Variants of a nanobody against a PemK family transcriptional regulator

The target is a PemK family transcriptional regulator from Tissierellia, possibly one domain of it. The binder is a nanobody, and residues are numbered sequentially along each chain.

Target sequence: MQINTFSIINVRFPYYDSRSRSMRFKKRPALVLRRENDSINADLTVLPVSSVTHRENLSVVYDVEVRKDLYPDLNLNRDVSYIRVHKPYTVNSSECVEVICEDIRIYEDLTKSILDKFEDFVGGIIESGRE

Starting binder, the first current lead: QVKLQESGGGLVQPGESLTLSCAVSVRGFKVIIMGWYRQAPGKQREMVASINSILIPTYLDSVKGRFTVSRDNTKNTVKLQMNSLKPEDTAIYYCNAIAERDDEEYNYWGQGTQVTVSS

Predicted starting complex, target first:
Amino acid sequence: MQINTFSIINVRFPYYDSRSRSMRFKKRPALVLRRENDSINADLTVLPVSSVTHRENLSVVYDVEVRKDLYPDLNLNRDVSYIRVHKPYTVNSSECVEVICEDIRIYEDLTKSILDKFEDFVGGIIESGRE
Amino acid sequence: QVKLQESGGGLVQPGESLTLSCAVSVRGFKVIIMGWYRQAPGKQREMVASINSILIPTYLDSVKGRFTVSRDNTKNTVKLQMNSLKPEDTAIYYCNAIAERDDEEYNYWGQGTQVTVSS
């Protein structure tokens, strides 16, 4: 099995659980934008896929709403999720516990929206650095 | 119910090879990580190798290049090929499985199998 670009994966994250006073793990979906090399243990640049409990925390510009009923083949568990285009981060492929969608490009409208917003986000960083 | 059954340990000479095998019997669980730990007398248990459900392995630095972990998701078996064995590899080796049900993780251990590399 291999993690491809434009897949959605579940990533295993440690967190401290104050109730049990121990380190525990949870899964979070993430959209793979890039594999950094061809090795089996590769770093991946990903976008978080999150359910947001407080709407005031959403970015109207960079959060891409994903409704389960409109995008069923993404296999997301929540009725509404957000792909947070302004929050790229790195995970290693060994932290992946499953691939839940092999390729989001089956949804052309969603893919275009994500890529256009990512280009805008990165473009802002680049423009600022050239000023 | 989850059961782990290890096999393949034994006594070998330095430079020889062994293959450990572990069958993981699960009902109602998804096995997300399988692996091997070892514990030598007077030392802490340490991870030797692990492998996730998409077959990405992780190794202890001192065994990289000598040991290979593999996993069959159909049979829920994990194997450790141990090549170029050294006396410092002598330990009890434990099969480990991290299994999930209803978004809760459960950690399961085998009873251990002795590997002895004698000079």
């Amino acid at each position: 099995m291999q993690i491809n670009t434009f897949s959605i994966i579940n990533v295993r994250f440690p967190y401290y659980d104050s109730r049990s006073r121990s380190m525990r793990f949870k899964k979070r979906p993430a959209l793979v934008l890039r594999r950094e090399n061809d090795s089996i243990n590769a770093d991946l640049t990903v976008l978080p896929v999150s359910s947001v409990t407080h709407r005031e925390n959403l970015s109207v510009v960079y959060d891409v709403e994903v409704r389960k009923d409109l995008y069923p083949d993404l296999n997301l568990n929540r009725d509404v999720s957000y792909i947070r285009v302004h929050k790229p981060y790195t995970v290693n492929s060994s932290e992946c516990v499953e691939v839940i969608c092999e390729d989001i490009r089956i949804y052309e409208d969603l893919t275009k929206s994500i890529l256009d917003k990512f280009e805008d986000f990165v473009g802002g960083i680049i423009e600022s650095g050239r000023e | 119910q989850v059961k782990l059954q290890e096999s393949g340990g034994g006594l070998v000479q330095p430079g020889e090879s062994l293959t450990l095998s572990c069958a993981v019997s699960v009902r109602g669980f998804k096995v997300i990580i399988m692996g091997w730990y070892r514990q030598a007398p007077g030392k802490q248990r340490e991870m030797v190798a692990s492998i996730n459900s998409i077959l990405i392995p992780t190794y202890l630095d001192s065994v990289k290049g000598r040991f290979t972990v593999s996993r069959d998701n159909t049979k829920n078996t994990v194997k450790l090929q141990m090549n170029s064995l050294k006396p410092e590899d002598t330990a009890i080796y434990y099969c480990n499985a991290i299994a999930e049900r209803d978004d809760e993780e459960y950690n399961y251990w085998g009873q251990g199998t002795q590997v002895t590399v004698s000079s």

All structures and binding effects described here are computed by a structure prediction model; none has been measured at the bench.

1. What happens to binding if we go with E105→Q?
Prediction: binding gets much weaker, and the current lead stays as it is. E105 sits in the binder's CDR3, where its acid forms a salt bridge with the target's R12. Glutamine is nearly the same size but carries no charge, so it cannot keep that salt bridge. The model no longer settles on a reliable placement for the variant, so Q105's own contacts can't be read. The likely reason is the lost charge opposite a positive arginine.

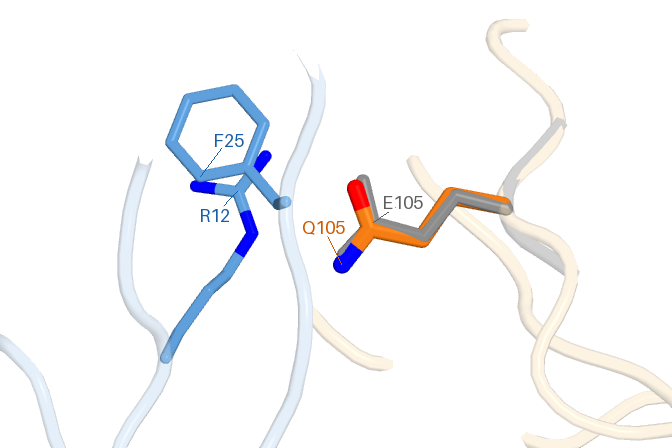
E105→Q, laid onto the earlier design's pose, with the old side chain in gray, the new one in orange and target residues R12 and F25 in blue. Here and below, any dashes link polar atoms that lie close in one sampled model; the description keeps to bonds found in a majority of the models.

2. Does the double substitution I54→L, I56→Q improve binding, or is it a liability?
Prediction: it's a liability; binding falls, and the current lead is kept. Both residues are in the binder's CDR2. I54 lies against the target's I3 and C96, while I56 fills a patch made by target I40, N41, S93 and S94. No dependable new pose emerges. Leucine is as greasy as isoleucine, but glutamine is polar, which may suit the contact with target I40 poorly. The pair alone can't show which substitution does the harm.

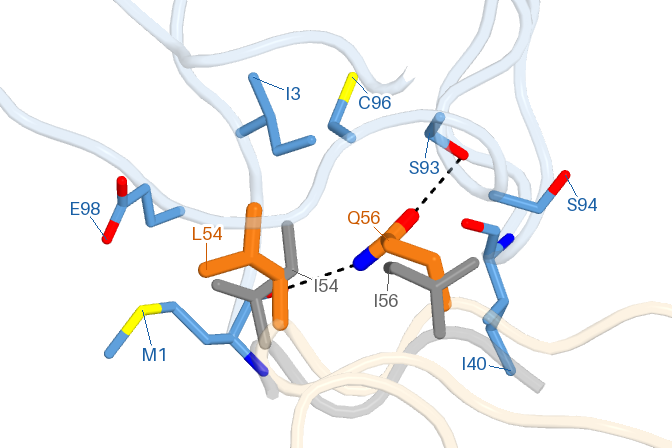
I54→L and I56→Q near target residues M1, I3, I40, S93, S94, C96 and E98.

3. Should I prioritize L55→D with I56→M when choosing which binders to make?
Prediction: no, deprioritize it; binding falls sharply, and the current lead is unchanged. In the lead, binder L55 only grazes the target's M1 and I40, while I56 makes the broader contact with I40, N41, S93 and S94. The variant's interface isn't modelled reliably enough to compare. One plausible problem is the negative charge that aspartate brings close to the greasy M1 and I40, though methionine's share is not separated.

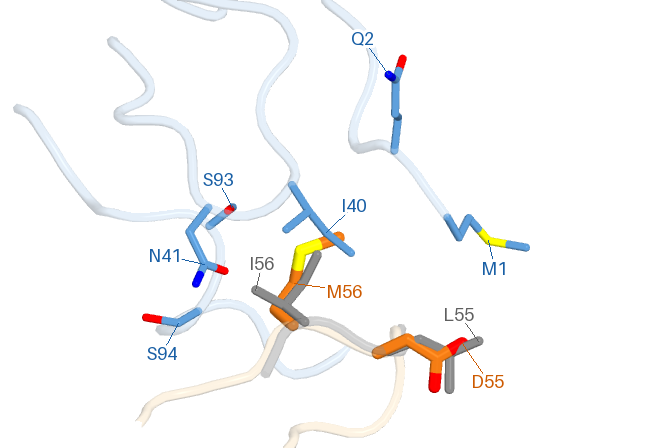
L55→D and I56→M near target residues M1, Q2, I40, N41, S93 and S94.

4. What happens to binding if we go with E104→D?
Prediction: nothing much; it's roughly unchanged, so the current lead stays. E104, in the binder's CDR3, forms a salt bridge with the target's R24, and D104 forms the same one. Aspartate is one carbon shorter but still an acid, so keeping the charge is probably what matters here.

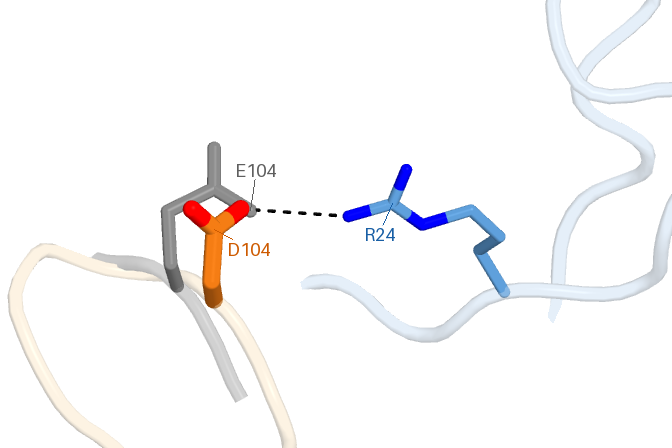
E104→D facing target residue R24.

5. Does I33→F improve binding, or is it a liability?
Prediction: neither; it's about neutral, and the substitution is not carried forward. I33, in the binder's CDR1, rests on the target's R12. F33 keeps that contact and also reaches target V97. Both side chains are hydrophobic, which may be why the swap is tolerated, but the extra contact brings no predicted gain.

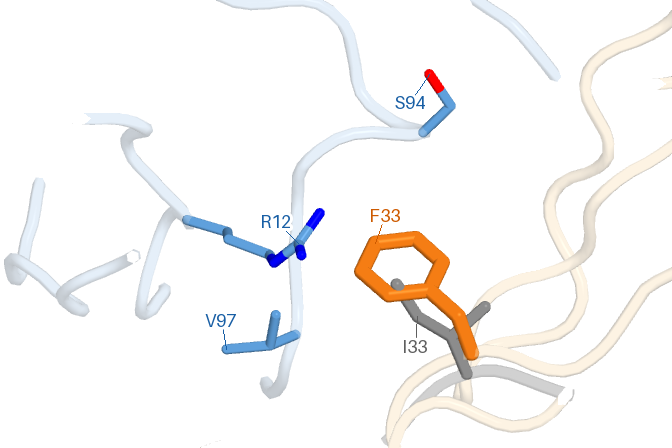
I33→F near target residues R12, S94 and V97.

6. Should I prioritize L55→F with T58→Y when choosing which binders to make?
Prediction: no, deprioritize it; binding falls, and the current lead holds. Both CDR2 residues make only slight contact at the start: L55 with the target's M1 and I40, T58 with target N41 and S94. The model gives no trustworthy arrangement for the new side chains. Two aromatic rings may be more bulk than this edge accommodates, but the pair doesn't reveal which one matters.

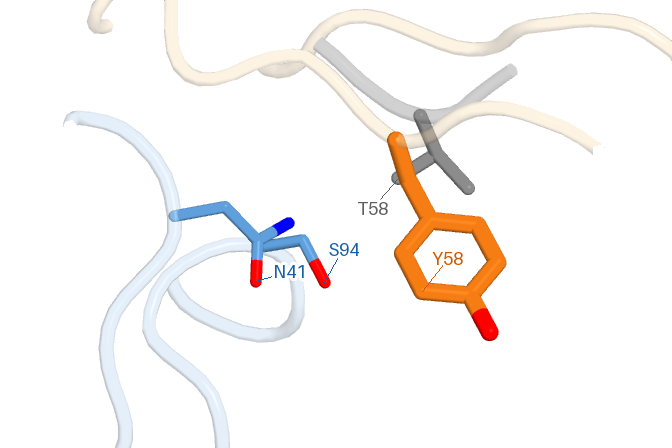
T58→Y near target residues N41 and S94.

7. What happens to binding if we go with I54→L on its own?
Prediction: it improves, and this variant becomes the current lead. I54 touches the target's I3 and C96; L54 touches those two plus M1, E98 and V99. Leucine is the same size but branches differently, which probably lets it meet more of this largely hydrophobic patch. The result also casts light on variant 2: since I54→L helps alone, I56→Q is the likelier source of that loss.

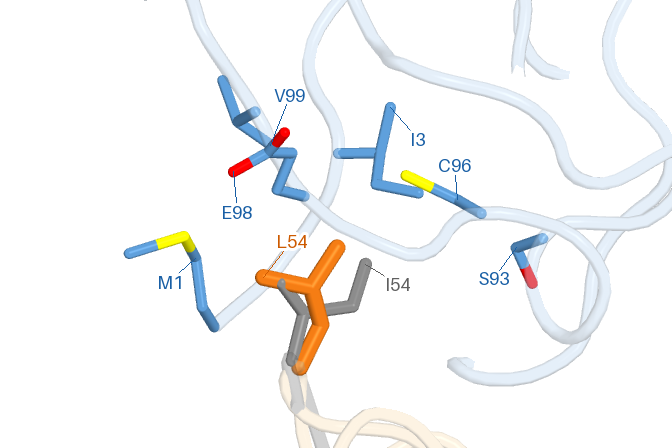
I54→L near target residues M1, I3, S93, C96, E98 and V99.

8. Does I56→F with E100→R improve binding, or is it a liability?
Prediction: it's a liability, and a large one; the lead carrying L54 stays. Binder I56 now packs against the target's I3, I40, N41, S93 and S94, and E100 in CDR3 forms a salt bridge with target K27. The variant yields no dependable pose. Arginine puts a positive charge where the target already has a positive lysine, so repulsion is a reasonable suspect. The larger phenylalanine could contribute too.

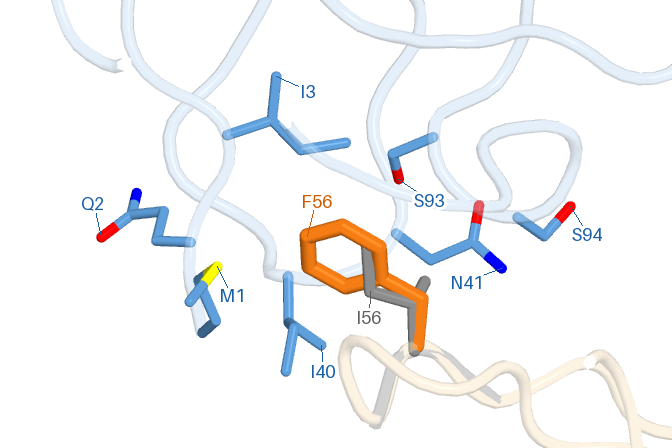
I56→F, laid onto the earlier design's pose, near target residues M1, Q2, I3, I40, N41, S93 and S94.

9. Should I prioritize N52→T when choosing which binders to make?
Prediction: no particular reason; binding is about unchanged, and the lead keeps N52. In CDR2, the side chain of N52 hydrogen-bonds to the target's backbone at S93, S94 and C96. T52 gives that up and packs against target S94 instead. Elsewhere, binder P57 gains contact with target I40, while binder I32 loses its contact with V97. The gains and losses may simply offset each other.

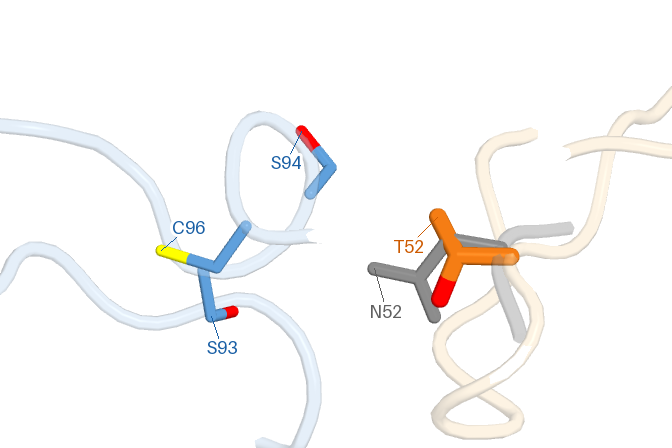
N52→T near target residues S93, S94 and C96.

10. What happens to binding if we go with I32→L, L55→G and I56→V together?
Prediction: it improves, and all three substitutions join the current lead. In CDR1, L32 still packs on the target's V97, as I32 did. G55 grazes target I40 much as L55 did. V56 keeps I40, N41, S93 and S94 and gives up only I3. The smaller side chains at 55 and 56 may fit more easily while keeping most of the contact, but the credit can't be divided among the three.

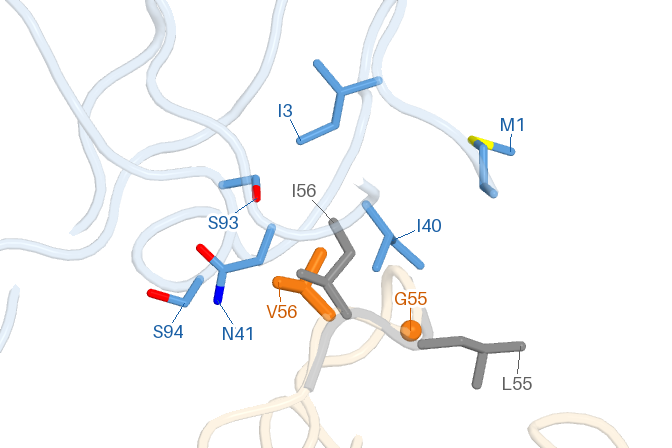
L55→G and I56→V near target residues M1, I3, I40, N41, S93 and S94.

11. Does L54→F with P57→T improve binding, or is it a liability?
Prediction: it's a liability; binding falls, and L54 and P57 remain in the lead. F54 keeps L54's contacts with the target's I3, C96, V97, E98 and V99, and adds M1. At 57, however, the backbone hydrogen bond to target N41 disappears, leaving T57 with only slight contact there. That lost bond is the clearest visible cost, although the bulkier phenylalanine may also carry some blame.

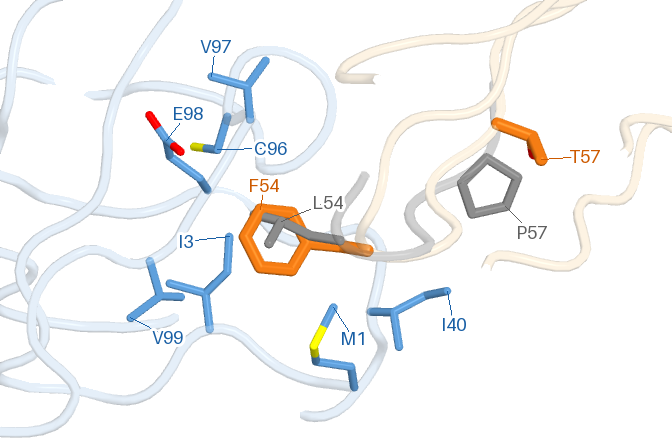
L54→F and P57→T near target residues M1, I3, I40, C96, V97, E98 and V99.

12. Should I prioritize N52→T with E100→Y when choosing which binders to make?
Prediction: yes, prioritize it; binding rises strongly, and both substitutions enter the current lead. T52 again trades its hydrogen bonds to the target's backbone for packing on S94. Y100 loses E100's salt bridge with target K27 but packs against that same lysine. Around them, binder L32 gains K27 and E98, the backbone of binder D102 hydrogen-bonds to K27, and I33 lets go of R12. N52→T was neutral alone in an earlier lead, so E100→Y, whose aromatic ring can cover the lysine's long chain, probably accounts for much of the gain.

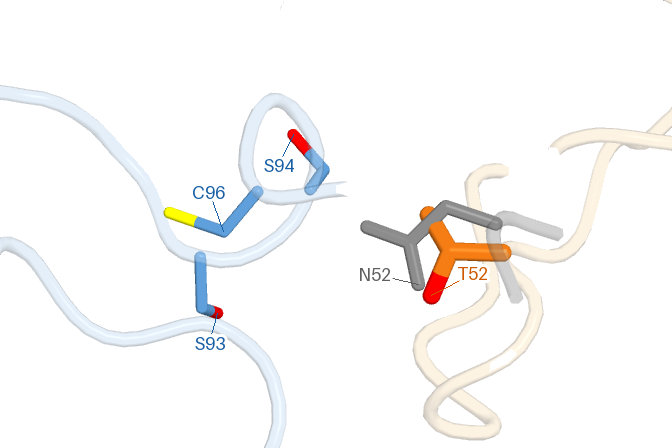
N52→T near target residues S93, S94 and C96.

13. What happens to binding if we go with Y100→F and E105→D?
Prediction: binding gets much weaker, and the lead keeps Y100 and E105. F100 still packs on the target's K27 and adds F25. D105 remains an acid, but its salt bridge moves from target R12 to R24. Binder D102 and D103 also lose backbone hydrogen bonds to K27, and L32 loses E98. Aspartate's shorter side chain may be what leaves R12 without its partner; the effect of removing tyrosine's hydroxyl is not isolated.

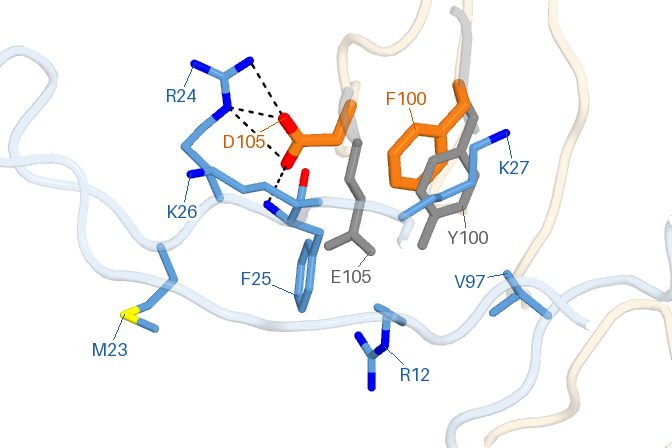
Y100→F and E105→D near target residues R12, M23, R24, F25, K26, K27 and V97.

14. Does D103→Q with E105→V improve binding, or is it a liability?
Prediction: it's a serious liability, and the current lead is retained. In CDR3, D103 forms a salt bridge with the target's K27, and E105 forms one with R12. Neither replacement is charged, so both salt bridges must go. No reliable pose remains to show what replaces them. Losing two acids opposite two basic target residues is a sufficient likely cause, without saying how much each contributes.

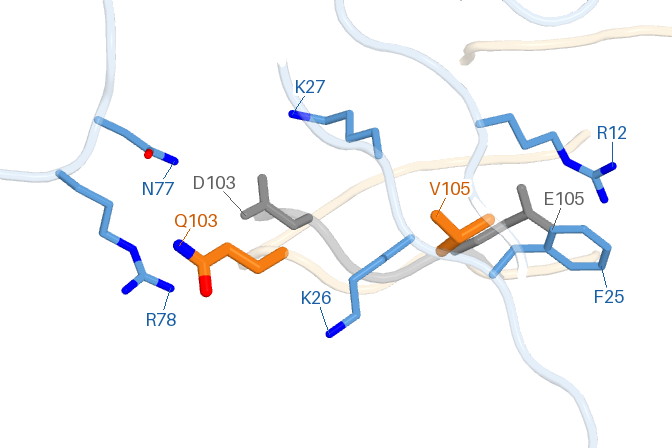
D103→Q and E105→V, laid onto the earlier design's pose, near target residues R12, F25, K26, K27, N77 and R78.

15. Should I prioritize G28→S when choosing which binders to make?
Prediction: no, deprioritize it; binding falls sharply, and G28 stays in the lead. This CDR1 glycine has no steady contact with the target, and the variant's pose is too uncertain to interpret. Serine adds a small polar side chain, but the contacts don't explain so large a loss.

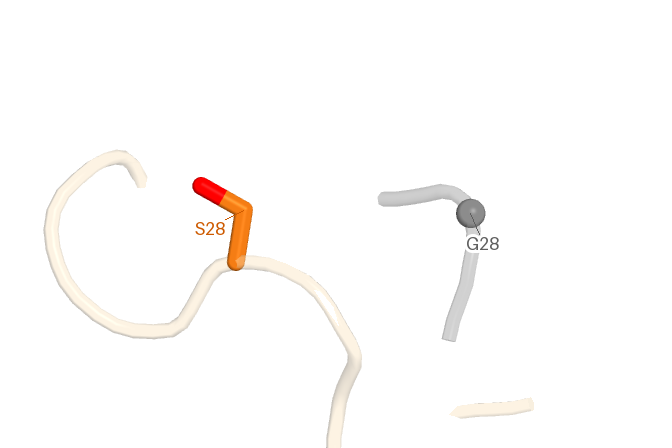
G28→S, laid onto the earlier design's pose, with no target residue close enough to be drawn.

16. What happens to binding if we go with S53→A and Y100→W?
Prediction: binding gets weaker, and the lead is unchanged. In CDR2, the side chain of S53 hydrogen-bonds to the target's backbone at V97; alanine can't, and only grazes V97. W100 still packs on target K27, but binder D102 and D103 lose their hydrogen bonds to that lysine, and D103 its salt bridge too. I33 regains R12. The lost polar contacts probably outweigh that, though the two substitutions are not separated.

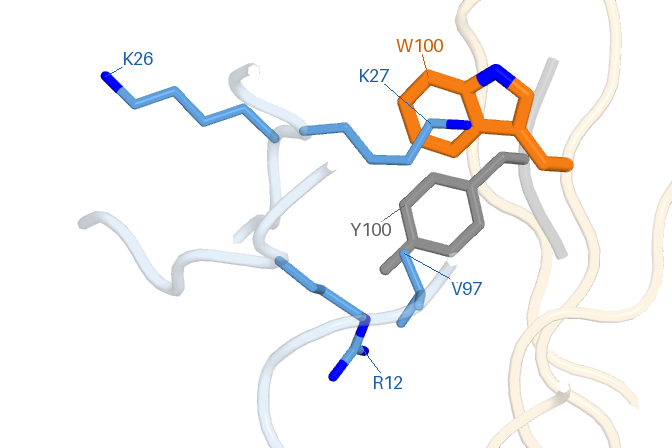
Y100→W near target residues R12, K26, K27 and V97.

17. Does I33→Q with S53→E improve binding, or is it a liability?
Prediction: it's a liability, with a large loss, and the current lead stands. I33 packs on the target's V97, and S53 hydrogen-bonds to the backbone of that same residue. The new side chains have no dependable placement. Polar glutamine is a poor match for greasy V97, and glutamate is larger and charged where a small serine fitted; either could be responsible.

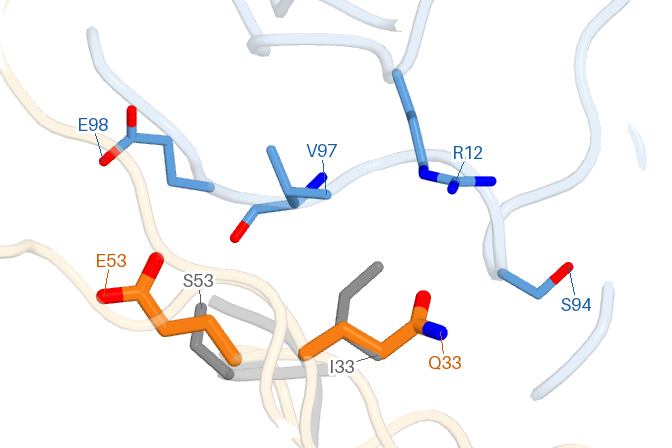
I33→Q and S53→E, laid onto the earlier design's pose, near target residues R12, S94, V97 and E98.

The best design overall is the variant from question 12, predicted to bind far better than the starting nanobody. It carries I32→L, N52→T, I54→L, L55→G, I56→V and E100→Y.

Final binder: QVKLQESGGGLVQPGESLTLSCAVSVRGFKVLIMGWYRQAPGKQREMVASITSLGVPTYLDSVKGRFTVSRDNTKNTVKLQMNSLKPEDTAIYYCNAIAYRDDEEYNYWGQGTQVTVSS

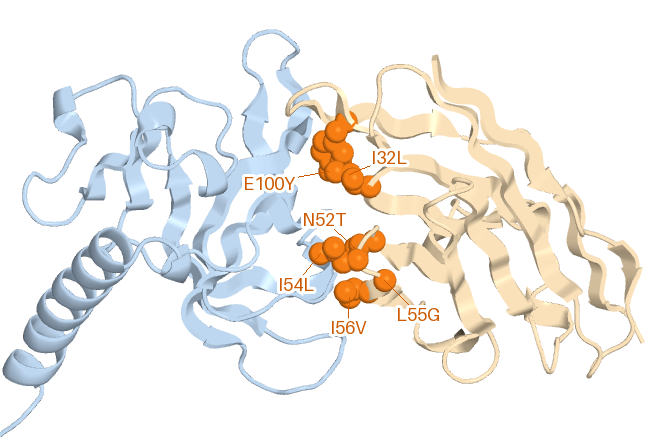
The whole final complex, with the target in pale blue, the binder in pale orange and the side chains that differ from the start as orange spheres.

What does this target want from a binder?

The predictions favor acids in CDR3 facing the target's basic residues. Glutamate at 105 pairs with R12, and removing its charge alone is costly; aspartate there also appears in a losing pair. At 104, glutamate and aspartate serve equally well against R24. Aspartate at 103 pairs with K27 and is best kept, though it was tested only alongside a change at 105. Tyrosine at 100, packing on K27, belongs to the strongest variant; arginine, phenylalanine and tryptophan appear only in losing pairs.

In CDR2, they favor leucine at 54 against the patch around I3 and V99, and compact, greasy valine at 56 beside I40. Glutamine at 56 looks harmful, while methionine and phenylalanine there were tried only in losing pairs. Glycine is acceptable at 55, serine at 53 is worth keeping for its bond to V97's backbone, and proline at 57 for its own backbone's bond to N41. Position 52 tolerates asparagine or threonine.

In CDR1, they favor hydrophobic residues at 32 and 33 near V97, and leaving G28 alone, even though its importance is unexplained. K30, which forms a salt bridge with E98, was never varied. Above all, avoid losing or reversing charge opposite R12 and K27 without something to replace the contact.